Scientist: The target is a DUF7480 domain-containing protein from Mixta, possibly just one domain of it: MRFRQLVTVMAVTMALTACEGKTLSLYSAKIKTFNNQVCVMIDAKKGEYLNMLEISSSDEKETFFRRYFSSQESETIPLTADTCVPVFNYPFREGYAYGVMISTMFKGAGQNGGRNFVASFTLYRAGGELSATSL

The starting nanobody, numbered sequentially, is: QVQLQESGGGLVQAGGSLRLSCAASGSILSVGLSDWDRQAPGKQRELVATIGLLRSKYYADSVKGRFTISRDNAKNTVYLQMNSLKPEDTAVYYCNARQLLRGGQAMEYWGQGTQVTVSS

The predicted pose of the binder on its target:
Amino acid sequence: MRFRQLVTVMAVTMALTACEGKTLSLYSAKIKTFNNQVCVMIDAKKGEYLNMLEISSSDEKETFFRRYFSSQESETIPLTADTCVPVFNYPFREGYAYGVMISTMFKGAGQNGGRNFVASFTLYRAGGELSATSL
Amino acid sequence: QVQLQESGGGLVQAGGSLRLSCAASGSILSVGLSDWDRQAPGKQRELVATIGLLRSKYYADSVKGRFTISRDNAKNTVYLQMNSLKPEDTAVYYCNARQLLRGGQAMEYWGQGTQVTVSS
């Protein structure tokens, strides 16, 4: 019995100091379609660049995609509010539901850590044209 | 409070097998999305496998047919069974868990990683 109670109490106390989870604020991405292509747009700010792209799909052939991007200054992919976020030829198809998450970073401001954007939508074809409906 | 801890890494010859474990100190793995990512030296981190709420599973093309993700809810543990290992599978393997919260927020957890080395 020599101090097993003390060790247990101290172990519980030390566990209370471990902060492993991070809360993410989720902003909305907007989805547009034109020329049979999906365009993902965010309200990107000056100096914001792509950190991670994630796409989930109800299409069993392409259920999940995630890619991380370099933060090295010469290799960053800058984002702007008036252009589509690159989706790297992800095969969006009509008749399925999708979830998109985009993580970003800011040049020269590592303490902010960037932002996270999400959109959920379905793709369908109307009058021969690819269209999206937000979920 | 949730912590994730990976184990089961090590050195193995090509063609061999390893089983990675990701243990959680809460029930988060039973109610959320759980992933295995890997990062080799000089390369970007990549997704390896995902298991969702309804046991839906995803695998990267490079590991399909060789790796199997699974979850034991009673132990709050996610596993990655890795068979037919190749030198290209050499990396640090990380487990990740994500839980959607109300109010446009999510919680994200990462483990510290476990080294897998596949010798030719």
């Amino acid at each position: 019995m020599r101090f097993r109670q003390l060790v247990t109490v101290m172990a519980v106390t030390m566990a209370l100091t471990a902060c492993e989870g991070k809360t993410l604020s989720l902003y909305s991405a907007k989805i547009k379609t034109f020329n049979n292509q999906v365009c993902v747009m965010i309200d990107a700010k000056k100096g914001e660049y792509l950190n991670m792209l994630e796409i989930s799909s109800s299409d069993e052939k392409e259920t999940f995609f995630r890619r991380y991007f370099s933060s090295q200054e010469s290799e960053t992919i800058p984002l702007t509010a008036d252009t589509c976020v690159p989706v790297f030829n992800y095969p969006f198809r009509e008749g399925y539901a999708y979830g998109v998450m985009i993580s970003t970073m800011f040049k020269g401001a590592g303490q902010n850590g960037g932002r996270n954007f999400v959109a959920s939508f379905t793709l369908y074809r109307a009058g021969g044209e690819l269209s999206a409906t937000s979920l | 409070q949730v912590q994730l801890q990976e184990s089961g890494g090590g050195l193995v010859q090509a063609g061999g097998s390893l089983r990675l474990s990701c243990a959680a100190s809460g029930s988060i793995l039973s109610v959320g999305l759980s992933d295995w990512d890997r990062q080799a030296p000089g390369k970007q981190r990549e997704l390896v496998a995902t298991i969702g709420l309804l046991r839906s599973k995803y695998y990267a093309d490079s590991v399909k047919g060789r790796f199997t993700i699974s979850r034991d809810n009673a132990k709050n543990t996610v596993y990655l069974q890795m068979n037919s290992l190749k030198p290209e599978d050499t990396a640090v393997y990380y487990c990740n868990a994500r839980q959607l919260l109300r109010g446009g927020q999510a919680m994200e957890y990462w483990g510290q990683g476990t080294q897998v080395t596949v010798s030719s």

Where do they meet?

Colleague: The nanobody's CDR3 pairs backbone to backbone with target K22, L24 and L26. Its framework, CDR1 and CDR2 meet a second strand bearing target F64, R66 and Y68. All structures and binding effects here are computed, not measured.

Scientist: What about mutating the nanobody's L to F at position 33, D to Y at 35 and A to T at 106?

Colleague: Computed binding goes down sharply, and the mutant has no reliable pose. Tyrosine cannot replace D35's salt bridge to target R66, and branched threonine may crowd the backbone pairing with target L24.

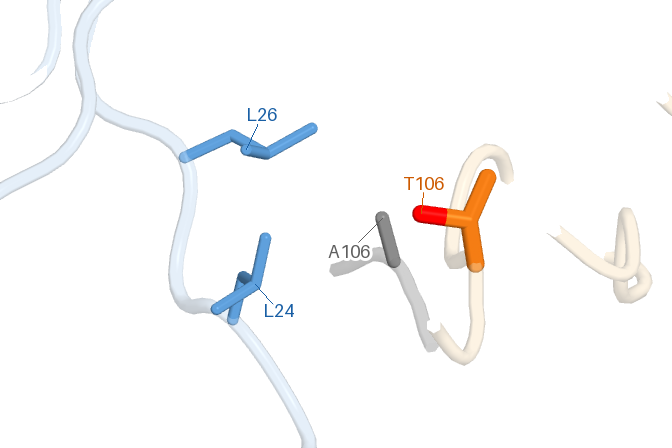
A to T at 106 near target L24 and L26, overlaid on the parent's pose, with the old side chain gray, the new orange and target residues blue. In every panel, a dashed line is a polar contact in that particular model; the text follows the consensus of the predictions, so the two can differ.

Scientist: And L to F at 33, D to R at 35, Y to Q at 58 and R to S at 98?

Colleague: That is predicted to impair binding severely, leaving the pose uncertain. Position 35 could now repel target R66, while the aromatic ring against target F64 and R98's salt bridge to target E54 both disappear.

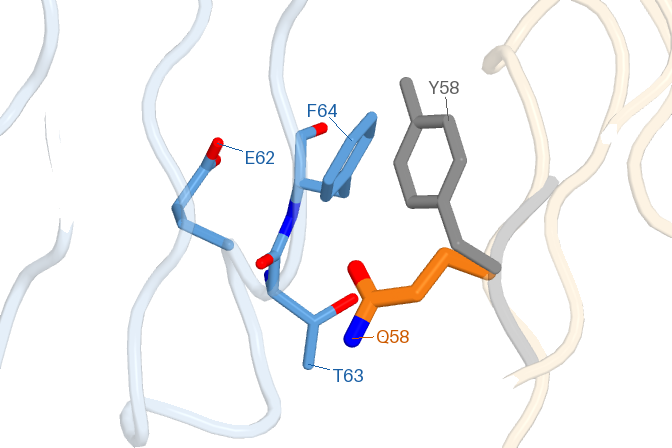
Y to Q at 58, overlaid on the parent's pose, with target E62, T63 and F64.

Scientist: Within CDR3, M to W at 107 and E to D at 108?

Colleague: The mutant comes out behind in the prediction, with no dependable pose. The parent's M107 lies along target G21 to T23, and E108 pairs with target K22. A bulky ring might disturb that fit.

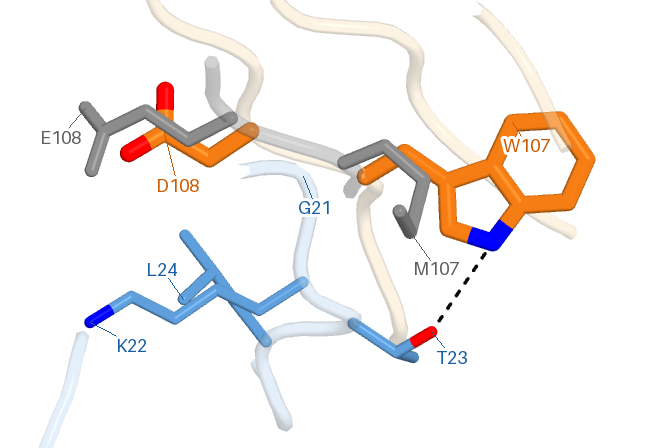
M to W at 107 and E to D at 108, with target G21 through L24.

Scientist: How about L to M at 33 and G to M at 104?

Colleague: Those are predicted to improve binding, so this mutant becomes the parent. In CDR1, L33 only grazed target R66, whereas M33 rests against target F64. M104 keeps its backbone hydrogen bond to target L26 and adds packing against L26 and Y27. Either flexible, nonpolar side chain could be responsible.

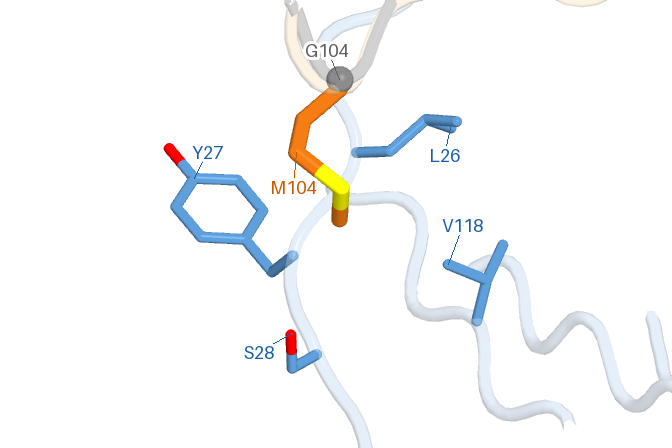
G to M at 104, with target L26, Y27, S28 and V118.

Scientist: Y to H at 58, M to R at 104, A to L at 106 and M to I at 107?

Colleague: Computed binding is essentially unchanged, and the parent stays. H58 adds a hydrogen bond to target F64's backbone, R104 trades packing for hydrogen bonds to target L26 and S28, and L106 reaches target M101. But R98 loses that same methionine, and I107 touches only target G21. Gains and losses may cancel.

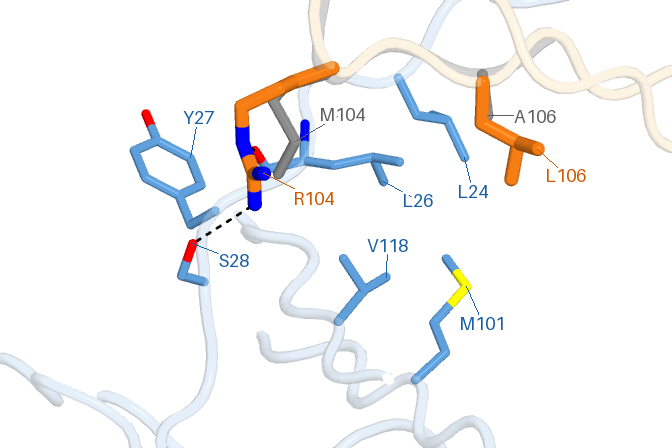
M to R at 104 and A to L at 106, with target L24, L26, Y27, S28, M101 and V118.

Scientist: R to W at 98, L to I at 100 and M to H at 107?

Colleague: These CDR3 mutations are predicted to destabilize the complex greatly. No clear pose emerges, but tryptophan cannot supply R98's positive charge beside target E54.

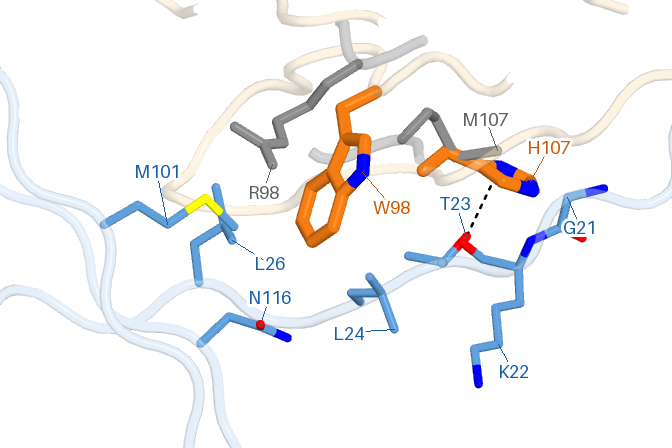
R to W at 98 and M to H at 107, with target G21 through L24, L26, M101 and N116.

Scientist: What of Y to R at 58 with R to G at 98?

Colleague: It falls far behind in the prediction, without a trustworthy pose. Glycine offers neither a charge for target E54 nor a side chain for target M101, and arginine may suit target F64 less than tyrosine does.

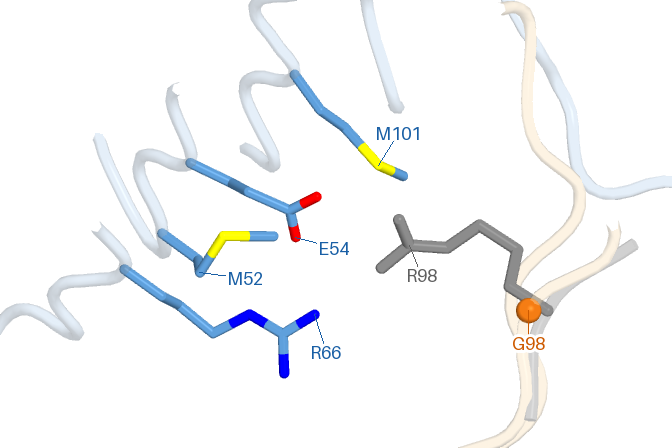
R to G at 98, with target M52, E54, R66 and M101.

Scientist: D to I at 35, T to N at 50, A to P at 106 and M to N at 107?

Colleague: Computed binding drops steeply, and the pose is unresolved. Proline lacks the backbone NH used in strand pairing, which may matter opposite target L24. Isoleucine also leaves target R66 one polar partner short.

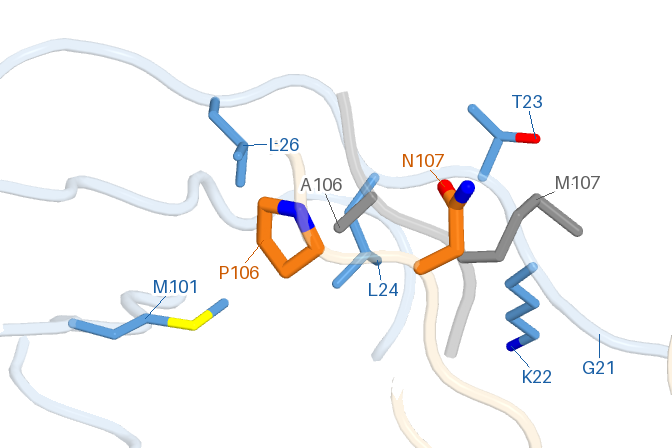
A to P at 106 and M to N at 107, overlaid on the parent's pose, with target G21 through L24, L26 and M101.

Scientist: Suppose Y to R at 58, R to Q at 98, E to D at 108 and Y to F at 109?

Colleague: The set is predicted to diminish binding greatly, with no credible pose. Glutamine is polar but uncharged, so it cannot keep the salt bridge to target E54, though the other mutations may contribute.

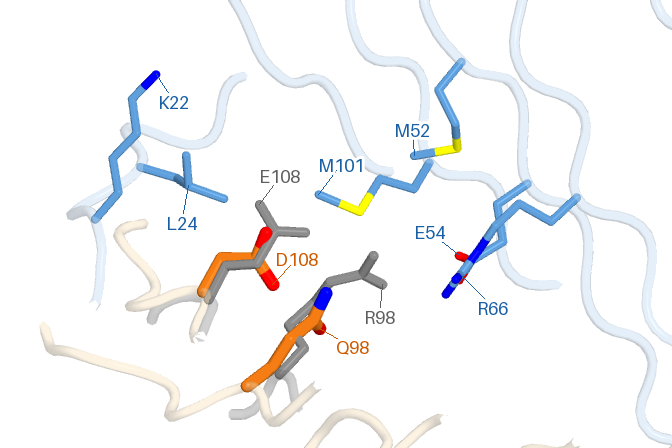
R to Q at 98 and E to D at 108, with target K22, L24, M52, E54, R66 and M101.

Scientist: D to I at 35, R to I at 98, E to W at 108 and Y to F at 109?

Colleague: Again computed binding goes far down, and the placement is uncertain. Nonpolar side chains replace partners of both target R66 and E54, plausibly leaving those charges poorly satisfied.

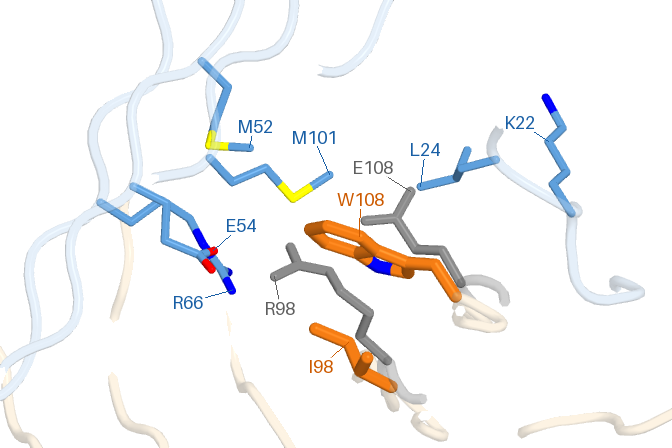
R to I at 98 and E to W at 108, overlaid on the parent's pose, with target K22, L24, M52, E54, R66 and M101.

Scientist: In CDR2, R to G at 55 and Y to H at 58?

Colleague: The prediction is about level, so the parent is retained. Position 55 has no lasting target contact either way. H58 preserves packing against target F64 and bonds to its backbone, without evident net benefit.

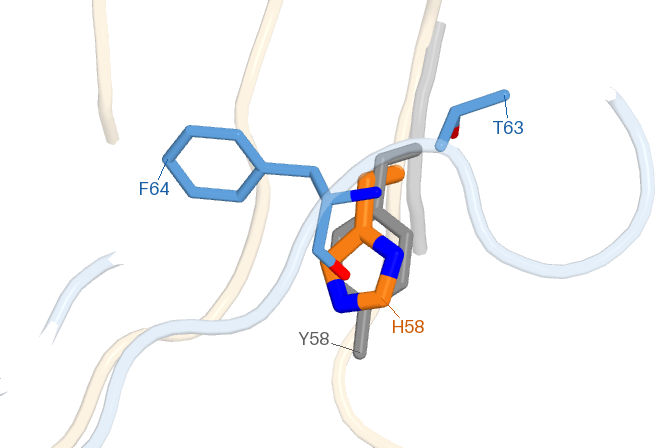
Y to H at 58, with target T63 and F64.

Scientist: D to S at 35, L to N at 100 and Y to W at 109?

Colleague: Together they are predicted to boost binding greatly, and all carry forward. S35 replaces the salt bridge to target R66 with a hydrogen bond, so a small polar residue seems sufficient. N100 gives up a marginal contact with target L26. W109 covers target G21 as tyrosine did, with a broader ring, and framework Q44 gains contact with target Y68. These modest changes don't readily explain so large a gain.

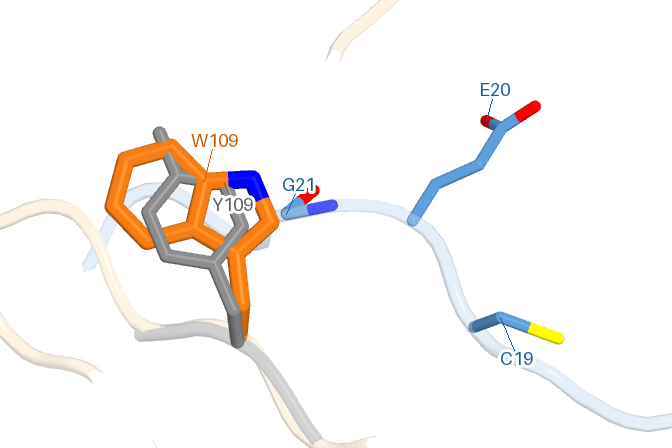
Y to W at 109, with target C19, E20 and G21.

Scientist: T to S at 50, R to Y at 98 and E to S at 108?

Colleague: This mutant comes out far behind the new parent in the prediction. S50 still meets target F64, but Y98 scarcely reaches target E54 and loses target M101. S108 no longer pairs with target K22 or packs against L24, suggesting a loosened CDR3.

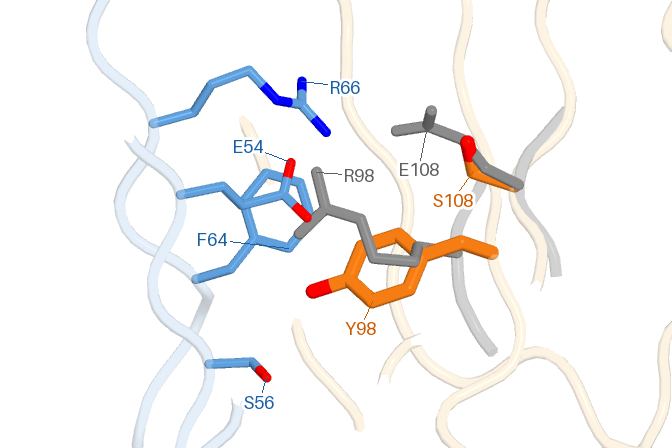
R to Y at 98 and E to S at 108, with the parent overlaid on the mutant's pose and target E54, S56, F64 and R66.

Scientist: G to F at 52, Y to H at 58, N to Y at 96 and M to I at 107?

Colleague: They are predicted to stabilize the complex, making this the parent. F52 packs against target F64 where glycine made no steady contact, and Y96 lies against target R66, which asparagine only brushed. H58 adds its backbone bond, while I107 keeps only target G21. Elsewhere, W110 gains target Y68 and M104 loses target Y27. Since H58 and I107 appeared in a level mutant, the rings at 52 and 96 are plausible contributors, though neither is isolated.

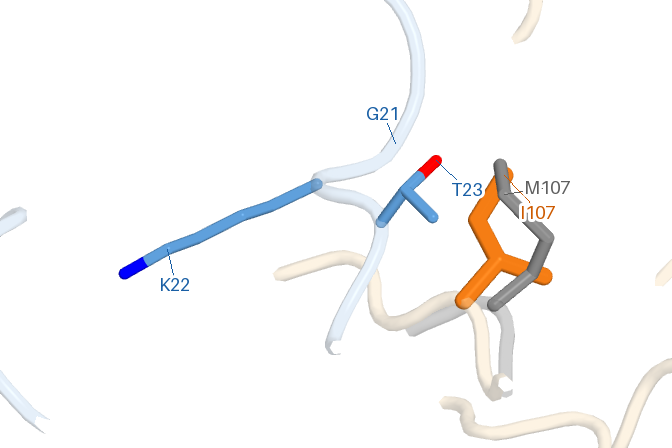
M to I at 107, with target G21, K22 and T23.

Scientist: S to L at 35, F to Y at 52, R to S at 98 and A to N at 106?

Colleague: A large loss of binding is predicted, with no settled pose. Leucine cannot make serine's hydrogen bond to target R66, S98 lacks the charge for target E54, and asparagine may fit poorly against target L24 and L26.

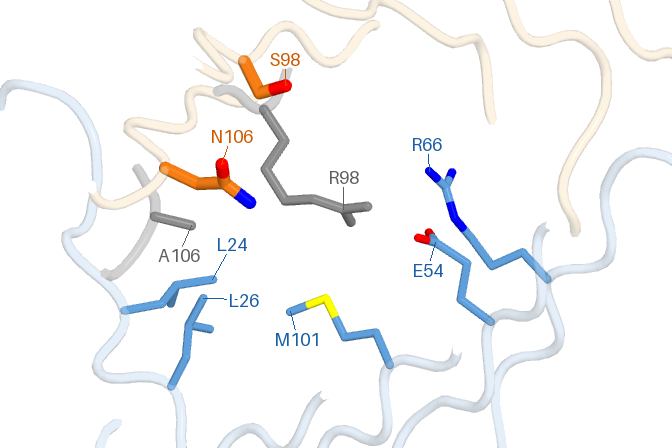
R to S at 98 and A to N at 106, overlaid on the parent's pose, with target L24, L26, E54, R66 and M101.

Scientist: M to E at 33, F to L at 52, R to Y at 98 and E to D at 108?

Colleague: Computed binding goes down. E33 trades packing on target F64 for a salt bridge to target R66, but approaches the like-charged target E54. Y98 keeps target M101 yet loses the salt bridge to E54, and Y96 loses target R66. L52 and D108 retain their contacts, so the altered charges near target E54 may be the problem.

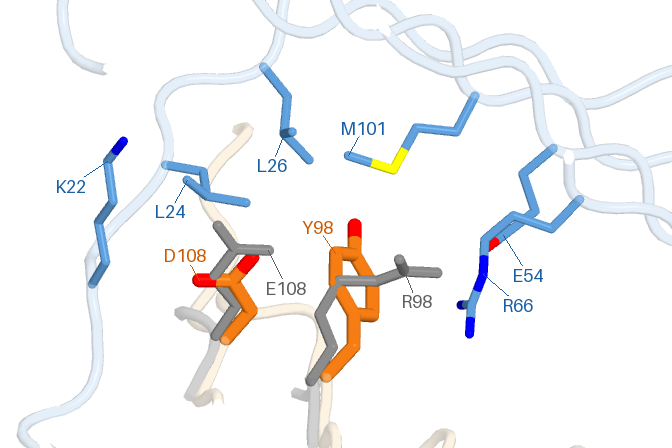
R to Y at 98 and E to D at 108, with target K22, L24, L26, E54, R66 and M101.

Scientist: Which design is best overall?

Colleague: The current parent, with M33, S35, F52, H58, Y96, N100, M104, I107 and W109. It has a confidently modelled interface and comes out far ahead of the start in the prediction: QVQLQESGGGLVQAGGSLRLSCAASGSILSVGMSSWDRQAPGKQRELVATIFLLRSKHYADSVKGRFTISRDNAKNTVYLQMNSLKPEDTAVYYCYARQNLRGMQAIEWWGQGTQVTVSS

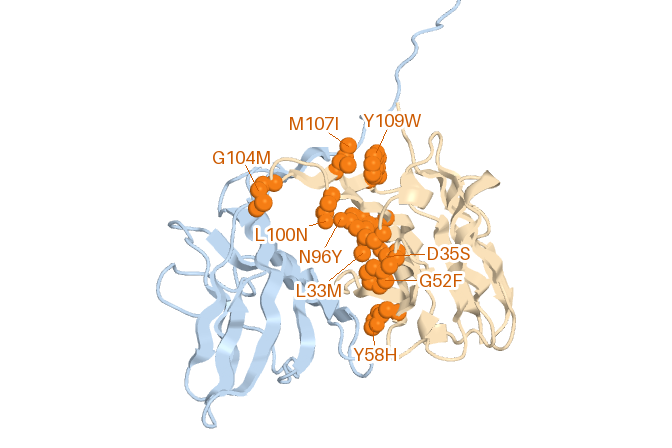
The final complex, with the target pale blue, the nanobody pale orange and side chains differing from the start as orange spheres.

Scientist: So what does this target want?

Colleague: The predictions favor backbone pairing from binder positions 104, 106 and 108 to target L26, L24 and K22, with nonpolar side chains at 104 and 106 and a broad ring at 109 over target G21. Around target F64 they favor hydrophobic or aromatic residues at 33, 47, 52 and 58. Target R66 suits binder D37, a small polar residue at 35 and a ring at 96, while target Y68 is held by the framework.

They also favor keeping R98 opposite target E54, and E108. Every mutant replacing either falls behind, though always alongside other mutations. With that same caveat, they disfavor large or nonpolar residues at 35, an acid at 33, and proline or polar residues at 106.